User: The target is an NAD(P)H nitroreductase from Bacillales, and the binder is a nanobody. Residue numbers simply count along each chain as shown.
Target sequence: MAIQTTIQERRTVRELETTSIPRETLYKLLEIASYAPFHSKQEPWHVTIIEDPNEKQHFLEQVLVSYQRTGVTSNYTEEQHEKLRQSYTSYYHDTPLHLLVTTDREDTEKKQLESVGATSAFIQNLQLSAWEEEIGVVWRTNPYIFDEEFGRAMGVPEDQKMIGSLHLGYPKRVPKKKERKSVESWTQTLNQVLGIE
Starting nanobody, the first baseline: QVQLVESGGGLVQAGGSLRLSCAASGSIFDDYLTGWYRQAPGKQRELVAAIFPEDIIDYADSVKGRFTLSRDNAKNTVYLQMNSLKPEDTAVYYCNVTLDTDYWGQGTQVTVSS

Folding the sequences together gives this model.
Amino acid sequence: MAIQTTIQERRTVRELETTSIPRETLYKLLEIASYAPFHSKQEPWHVTIIEDPNEKQHFLEQVLVSYQRTGVTSNYTEEQHEKLRQSYTSYYHDTPLHLLVTTDREDTEKKQLESVGATSAFIQNLQLSAWEEEIGVVWRTNPYIFDEEFGRAMGVPEDQKMIGSLHLGYPKRVPKKKERKSVESWTQTLNQVLGIE
Amino acid sequence: QVQLVESGGGLVQAGGSLRLSCAASGSIFDDYLTGWYRQAPGKQRELVAAIFPEDIIDYADSVKGRFTLSRDNAKNTVYLQMNSLKPEDTAVYYCNVTLDTDYWGQGTQVTVSS
């Protein structure tokens, strides 16, 4: 099986079965993902596993508190808040595995770009490896990812920054392929950009 | 400022289908509540279907299995596919986006005859 086929066929999967992912399978996928390249002295990525019902409940509660803090839900009616809590409780608990992925916080734009880039490569490796195990992933960067108080409540050290939350499970449904623009629509030579020739 | 324009309402016989559209003048952010409400004469406005942040969709019990909410971000449009329509579904249907305040469309009439 060619790597190119896996890259082209992988889909973001939001509709997941409740079936647990074996811990040994997860650790295998994380090990494979750790072969992402990085410029720092050591791997900049960090992973928090959220799997037990109490862990999922804490995660859910902090997401909802963060949405209120960041304004996402501040204008909801009481009924909308009730429906939000009901729907999110089902989704977060029915999802078999969540990961919170962070990277080292850096003090220069260059180092931070490199740290974020490396951690994003790690996440993409994880998504591809998971797909080969028939495990679907959605990578979220919703507002709670940028909320430092959410980070503290999830135990993220101050020397790390959150990159995303991942929801993993076996797919209930695989989404249809989205078309990609032609390569020519986003690729130019430098001469083309500069108007030379 | 967000402006919302509903379309797709009309008269249909019971058992029929309609597809409502809600076009937004600005981008509909996937971190905000978007959805459909309806108001029948003499009744309070009620939620029909909503898409919450993270693409989690909630349906009113009375429409589950018959109505489908979807979103096309490329067109800045939210759709409500209404199948197996009943006379009880007769109402003005409003599109809503909840951001810093609620934004509402003008409404579109759906009438289901027996």
Every structure and every outcome we discuss is computed by a model, not measured in a lab.
First variant: F52I with D58N. Can I order it without worrying about losing predicted binding?

Reply: Both residues sit in CDR2. In the baseline, F52 packs against Y76, K83, L84 and Y88 of the target, while D58 forms a salt bridge with the target's K83. No, predicted binding likely drops, and by a lot. The baseline stays as it is. The model gives no reliable placement for this variant, so its new contacts can't be read. A plausible reason is that isoleucine gives up an aromatic ring among tyrosines, and neutral asparagine can't pair with the lysine's charge. The two effects can't be separated here.

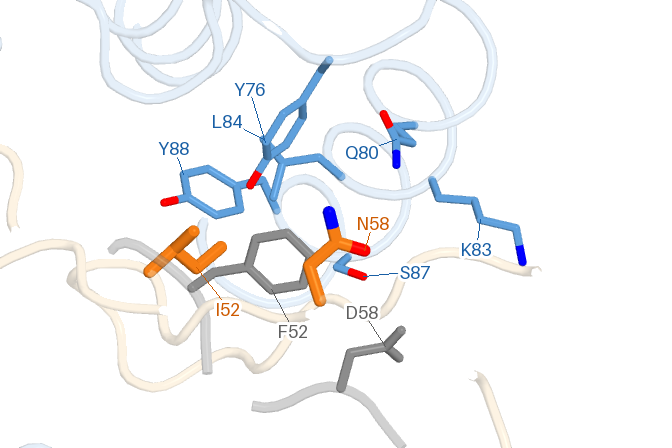
F52I and D58N, with the old side chains gray, the new ones orange and target residues including Y76, K83, L84 and Y88 blue. Here and below, any dashes link polar atoms that lie close in one sampled model; some don't hold up in repeat predictions, and the text doesn't count them.

User: Next, L33F with F52P. Does this pair strengthen the modelled hold on the target?

Reply: L33, in CDR1, rests on the target's Y76 and Q80. F52 is the same CDR2 aromatic as before, set among Y76, K83, L84 and Y88. No, predicted binding gets much weaker, and the baseline is kept. Again there is no trustworthy pose to inspect. Proline has no aromatic ring to offer those tyrosines, which may be part of the problem, but L33F could be contributing as well.

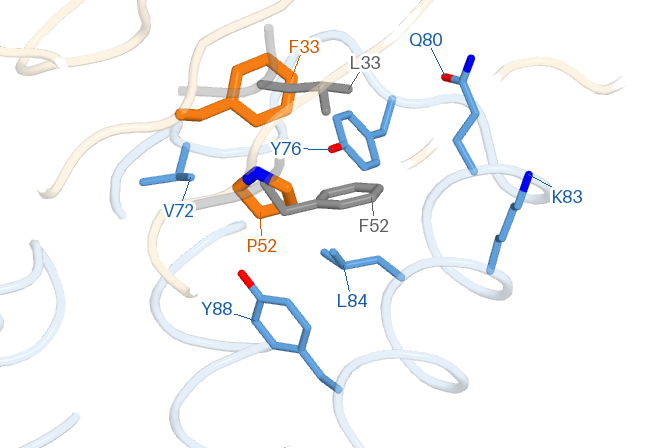
F52P and L33F beside target residues Y76, Q80, K83, L84 and Y88.

User: Is predicted binding enhanced by the L33V and D55Y variant?

Reply: L33 makes the same contacts with Y76 and Q80. D55, in CDR2, forms a salt bridge with the target's R14 and packs against it. No, predicted binding is greatly diminished, so neither mutation is kept. The model doesn't settle on a pose. Tyrosine carries no negative charge to pair with R14, and valine is smaller than leucine; either loss could matter, and this variant doesn't say which does.

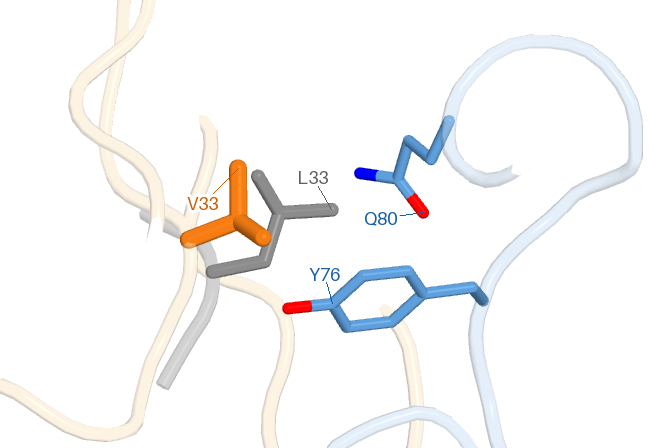
L33V beside target residues Y76 and Q80.

User: Now F52W with N96I. Is it predicted to bind more tightly or more loosely than the baseline?

Reply: F52 has the CDR2 contacts already described. N96, at the start of CDR3, only grazes the target's Q80. The answer is neither: the variant is predicted to bind about as well, and the baseline doesn't change. W52 keeps all of the phenylalanine's contacts and adds Q80, and I96 still only grazes that residue. Nearby, D58 gains a hydrogen bond to S87, while I56 stops packing on S87. Tryptophan probably fits because it is also a large aromatic, though the added contact brings no predicted gain.

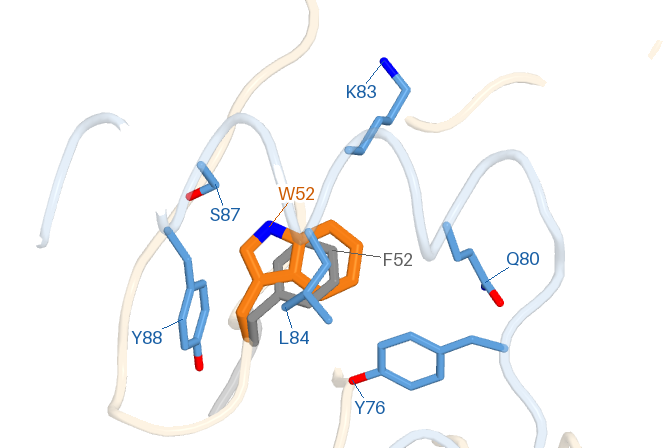
F52W beside target residues Y76, Q80, K83, L84 and Y88.

User: True or false: D58R with T101V makes this a weaker binder in the model's view.

Reply: D58 holds its salt bridge with the target's K83, and T101, in CDR3, lies at the edge of the interface near N75. True, it is predicted to become much weaker, and the baseline stands. No dependable pose comes out. The likeliest reason is charge: arginine would put a positive group where the baseline has a negative one facing a lysine. T101V can't be ruled out as a contributor.

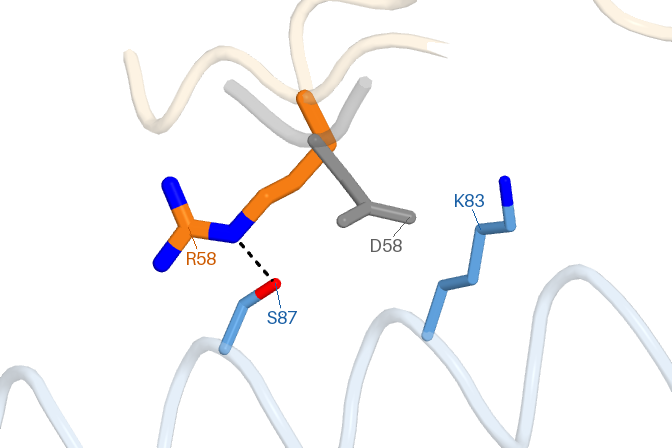
D58R beside target residues K83 and S87.

User: Can I order D31R with F52Y and expect predicted binding to hold?

Reply: D31, in CDR1, hydrogen-bonds to the target's N142 and packs on P143. F52 fills its usual place in CDR2. No, predicted binding likely drops, though this is a plain loss and not a collapse. The baseline is unchanged. Y52 keeps every contact F52 had, whereas R31 merely skims V72 and P143. E54 picks up a hydrogen bond to N142, but Y37 loses its own to Q80. The contacts hint that the loss of D31 matters more, but the variant doesn't test the two mutations separately.

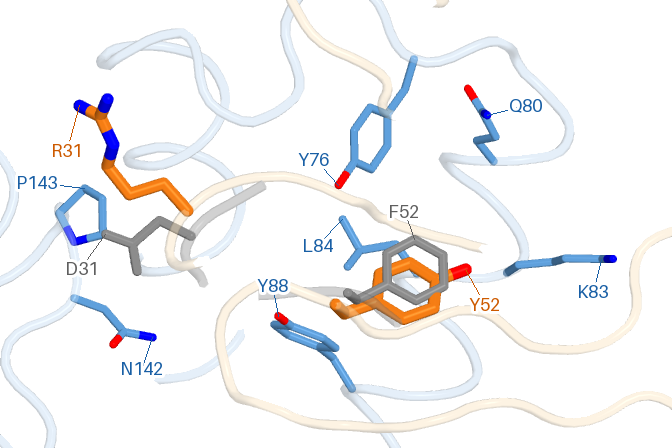
F52Y and D31R beside target residues Y76, K83, L84, Y88, N142 and P143.

User: L33M with T98V: does it strengthen predicted binding?

Reply: L33 packs on the target's Y76 and Q80. T98, in CDR3, packs on N75 and Y76. Yes, predicted binding strengthens, and both mutations carry forward into a new baseline. M33 and V98 touch the same residues as their predecessors, and D55 loses its packing on R14, so the contact list doesn't explain the gain. One possibility is that valine, less polar than threonine, suits the spot beside Y76 better. The credit still belongs to the pair.

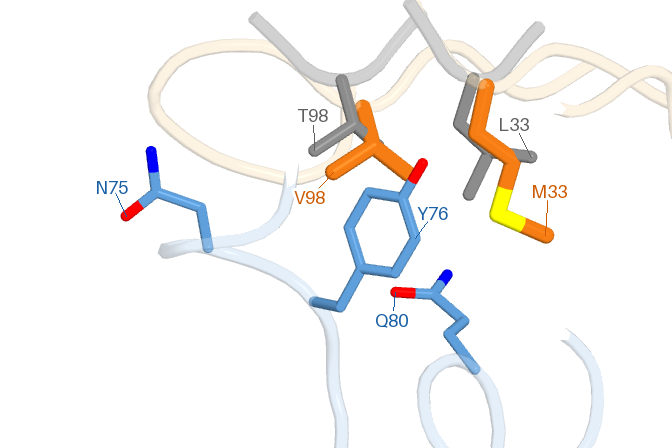
T98V and L33M beside target residues N75, Y76 and Q80.

User: On that new baseline, is predicted binding enhanced by L99A with T101S?

Reply: Both are in CDR3. L99 reaches the target through its backbone, which hydrogen-bonds to N75; its side chain has no listed contact. T101 sits loosely near N75. Yes, enhanced, and both mutations are kept. A99 makes the same backbone hydrogen bond, S101 stays just as loosely placed, and D55 packs on R14 again. Perhaps the leucine side chain was simply not needed, since trimming it costs no contact. Which of the two mutations helps is not resolved.

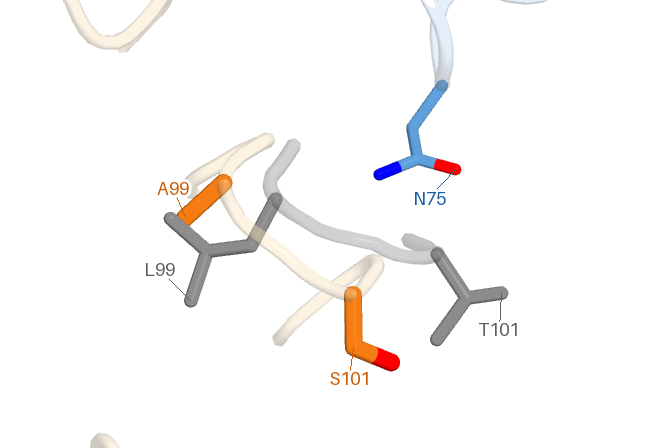
L99A and T101S beside target residue N75.

User: F52L with V98F: is that predicted to bind more tightly or more loosely than the baseline?

Reply: F52 packs on Y76, K83, L84 and Y88, and V98 on N75 and Y76. More loosely, according to the prediction, so the baseline remains. The binder shifts on the target. L52 keeps only L84 and Y88, and F98 leaves N75 and Y76 for T70, G71 and V72. D31 also loses N142 and P143. The larger side chain at 98 may not fit where valine did, and leucine lacks the aromatic ring at 52. Both fit the result, and neither is isolated.

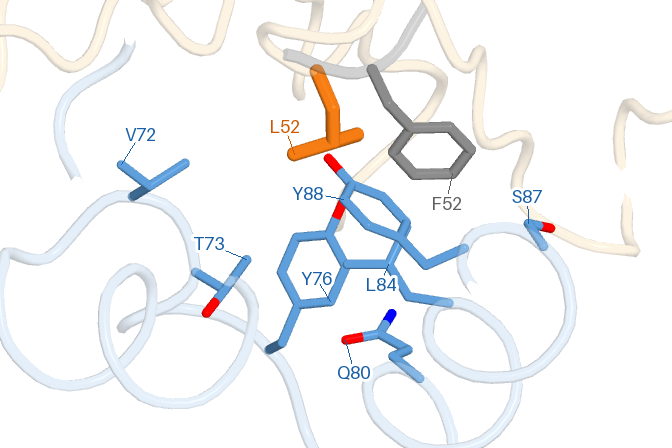
F52L beside target residues including V72, Y76, L84 and Y88.

User: True or false: P53R with D58Y weakens the predicted binding.

Reply: P53, in CDR2, packs on the target's Y67, and its backbone hydrogen-bonds to Y88. D58 now has both its salt bridge with K83 and a hydrogen bond to S87. True, it becomes far weaker in the prediction, and neither mutation is adopted. There is no pose firm enough to interpret. Tyrosine can't replace the aspartate's charge opposite K83, which is one likely cost. Swapping a compact proline for a long, charged arginine may be another.

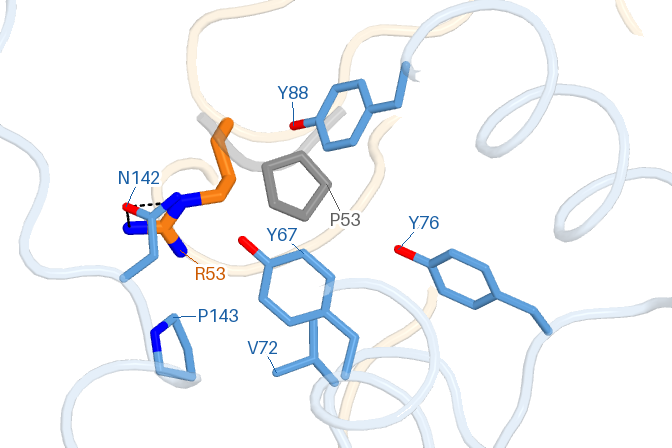
P53R beside target residues Y67, V72, Y76, Y88, N142 and P143.

User: Can I order I56V with D100I without worrying about losing predicted binding?

Reply: I56, in CDR2, packs on the target's S87, Y88 and Y91. D100, in CDR3, uses its backbone to hydrogen-bond to N75. No, predicted binding likely drops, and the baseline holds its place. Yet V56 and I100 keep the very same contacts, so those don't explain the loss. Valine is slightly smaller than isoleucine, and I100 gives up a negative charge; either could be involved.

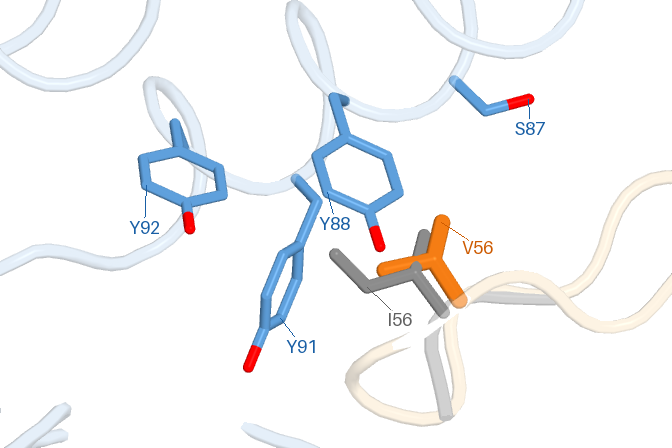
I56V beside target residues S87, Y88, Y91 and Y92.

User: Does E54Y with D100H strengthen the modelled grip?

Reply: E54 is a busy CDR2 residue. It forms a salt bridge with the target's R140, hydrogen-bonds to Y67 and Y92, packs on Y88, Y92, R140 and N142, and hydrogen-bonds to R140 through its backbone as well. D100 still has its backbone bond to N75. No, predicted binding gets much weaker, and the baseline is retained. Y54 packs on Y88, Y91, Y92 and R140 and hydrogen-bonds to Y92 and H167, but the salt bridge is gone. H100 swaps N75 for packing on V72, and D31 loses N142 and P143. Losing the charge pair with R140 is a reasonable suspect, though D100H also costs a contact.

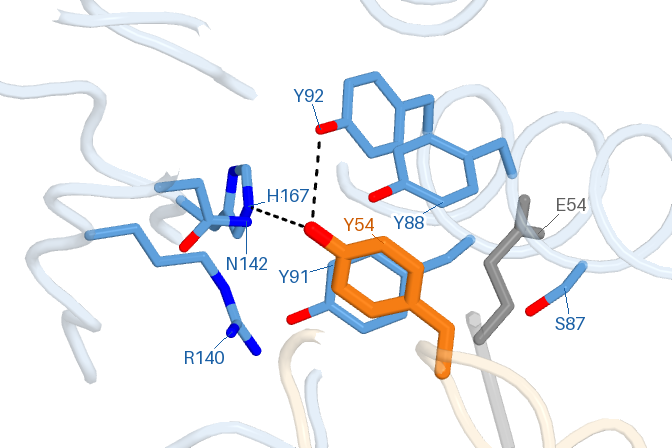
E54Y beside target residues Y88, Y91, Y92, R140 and H167, with the old binder laid onto the new pose.

User: Is predicted binding enhanced by T34A with D100E?

Reply: T34, in CDR1, has no steady contact with the target. D100 contributes its backbone hydrogen bond to N75. Yes, enhanced, and by a wide margin; both mutations join the baseline. A34 still touches nothing, and E100 keeps the backbone bond. The changes appear elsewhere: E54 gains a hydrogen bond to Y88, N96 gains one to Q80, and D58 packs on K83. Glutamate preserves the negative charge at 100, which may help, but the contacts don't show how either mutation brings about so large a gain.

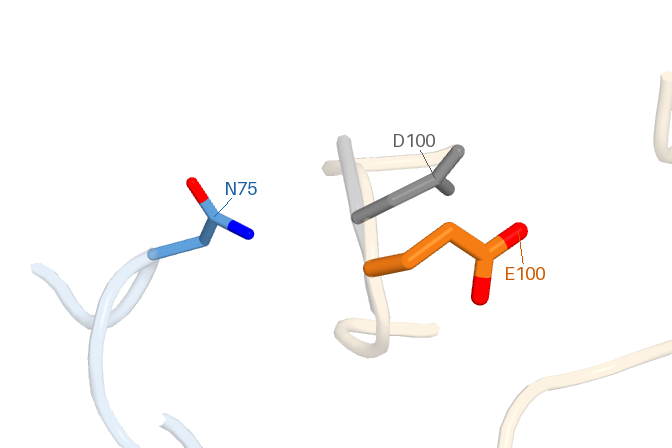
D100E beside target residue N75.

User: M33Y with E54I: tighter or looser than the baseline, as predicted?

Reply: M33 packs on the target's Y76 and Q80. E54 has its salt bridge and backbone bond with R140, plus hydrogen bonds to Y67, Y88 and Y92. Looser, by prediction, so the baseline stays. Y33 keeps both of M33's contacts. I54 still packs on Y88 and R140 and adds Y91, but it has no charge for R140 and loses all the hydrogen bonds. D55 also drops its salt bridge with R14, while D58 regains one with K83. The lost polar network at 54 probably accounts for some of the decline.

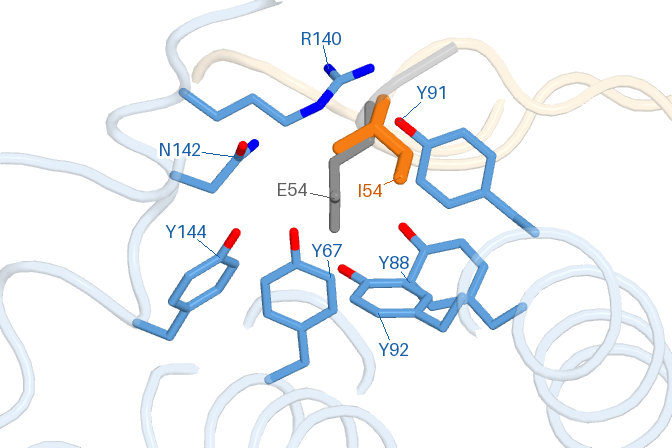
E54I beside target residues Y67, Y88, Y91, Y92, R140 and N142.

User: True or false: M33I with A99L makes a weaker binder, as modelled.

Reply: M33 packs on Y76 and Q80, and A99 has its backbone hydrogen bond to N75. True, it is predicted to become much weaker, and the baseline is untouched. The binder moves: I33 now packs on V72, and L99 has no steady contact. D30 and D31 form new salt bridges with R14 and R140, but D31 loses N142 and P143, and Y37 loses its hydrogen bond to Q80. The bulkier leucine at 99 may help push the loop off N75, although M33I could also drive the shift.

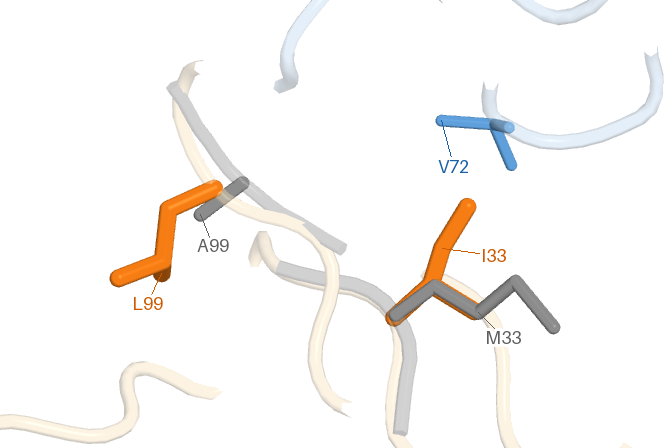
M33I and A99L beside target residue V72, with the old binder laid onto the new pose.

User: Can I order E54W with A99K and keep the predicted binding?

Reply: E54 is the residue paired with the target's R140 and hydrogen-bonded to three tyrosines, and A99 bonds to N75 through its backbone. No, predicted binding likely drops sharply, and the baseline is kept. K99 retains its backbone bond. W54 keeps the backbone bond to R140 and packs on Y67, V72, N142 and P143, but the salt bridge disappears and D31 is cut off from N142 and P143. Here too, an uncharged side chain seems a poor substitute beside R140, with A99K a possible second cause.

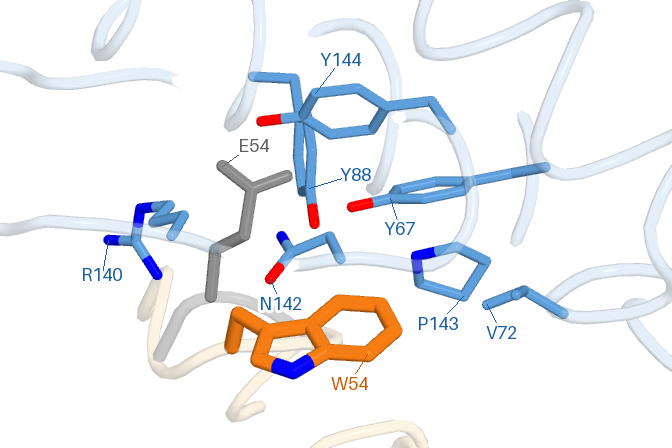
E54W beside target residues Y67, V72, R140, N142 and P143.

User: Does M33Y with F52H strengthen the predicted binding?

Reply: M33 packs on Y76 and Q80, and F52 on Y76, K83, L84 and Y88. No, predicted binding gets weaker, and the baseline carries on. Y33 keeps M33's contacts, but H52 reaches only K83 and L84. Histidine is smaller and more polar than phenylalanine, so it probably fills this place less well. M33Y may add to the loss.

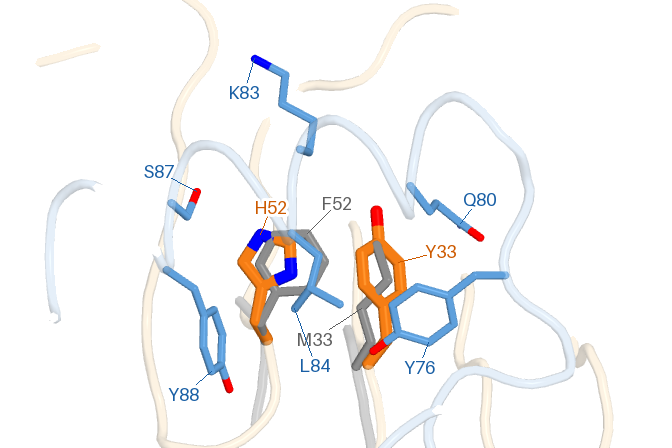
F52H and M33Y beside target residues Y76, Q80, K83, L84 and Y88.

User: And E54K with A99R: is predicted binding enhanced?

Reply: E54 has the same R140 salt bridge and tyrosine hydrogen bonds, and A99 the same backbone bond to N75. No, it is severely diminished in the prediction, and neither mutation is kept. The model offers no firm pose. Lysine would set a positive charge near the positive R140, a likely source of repulsion, while A99R adds a second bulky, charged change whose share is unknown.

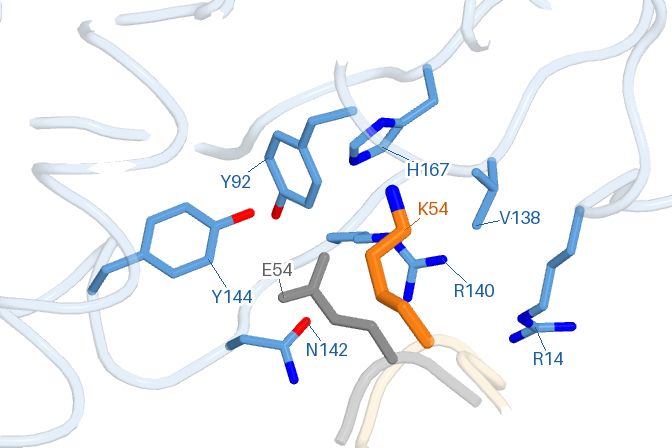
E54K beside target residues including R14, Y92, R140 and N142, with the variant laid onto the earlier design's pose.

User: That was the last variant. Which design comes out best?

Reply: The baseline set by T34A with D100E. It carries L33M, T34A, T98V, L99A, D100E and T101S, and is predicted to bind far better than the starting nanobody.
Final nanobody: QVQLVESGGGLVQAGGSLRLSCAASGSIFDDYMAGWYRQAPGKQRELVAAIFPEDIIDYADSVKGRFTLSRDNAKNTVYLQMNSLKPEDTAVYYCNVVAESDYWGQGTQVTVSS

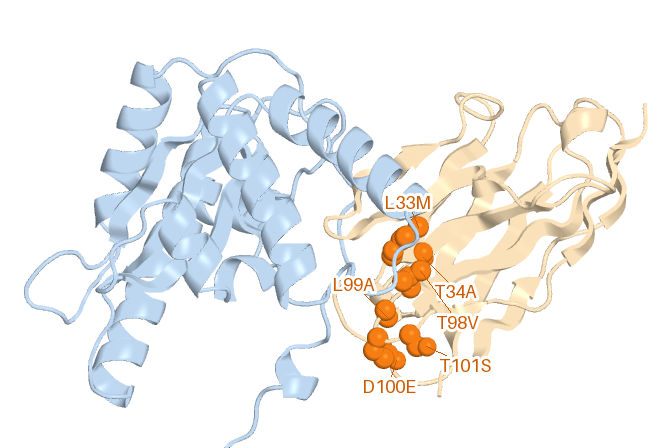
The whole final complex, with the target pale blue, the binder pale orange and the side chains that differ from the start shown as orange spheres.

User: So what does this target want from a binder?

Reply: The predictions favor a CDR2 that combines acidic side chains with a large aromatic. Keep E54 for R140 and the tyrosines around it: tyrosine, isoleucine, tryptophan and lysine all came out worse there. Keep D58 opposite K83, where asparagine, arginine and tyrosine all came with large losses, and D55 opposite R14, though that rests on one variant. At 52, keep phenylalanine; tryptophan held level, while the smaller isoleucine, proline, leucine and histidine all sat in losing variants. Tyrosine did too, but alongside D31R. P53 and I56 also look worth keeping, on one variant each.

In CDR1, D31 serves N142 and P143, and methionine is the favored choice at 33, over the leucine it replaced. Phenylalanine, valine, tyrosine and isoleucine there all came in weaker variants.

In CDR3, the predictions favor a small side chain at 99, a modest nonpolar one at 98 and an acidic one at 100, with the backbone of 99 and 100 free to bond to N75. Avoid bulk at 98 and 99, and positive charge near K83 or R140.

Every variant paired two mutations, so these are patterns across pairs, not proven effects of single residues. Matching contacts didn't guarantee a matching prediction either, and whether any of these designs truly binds remains unknown.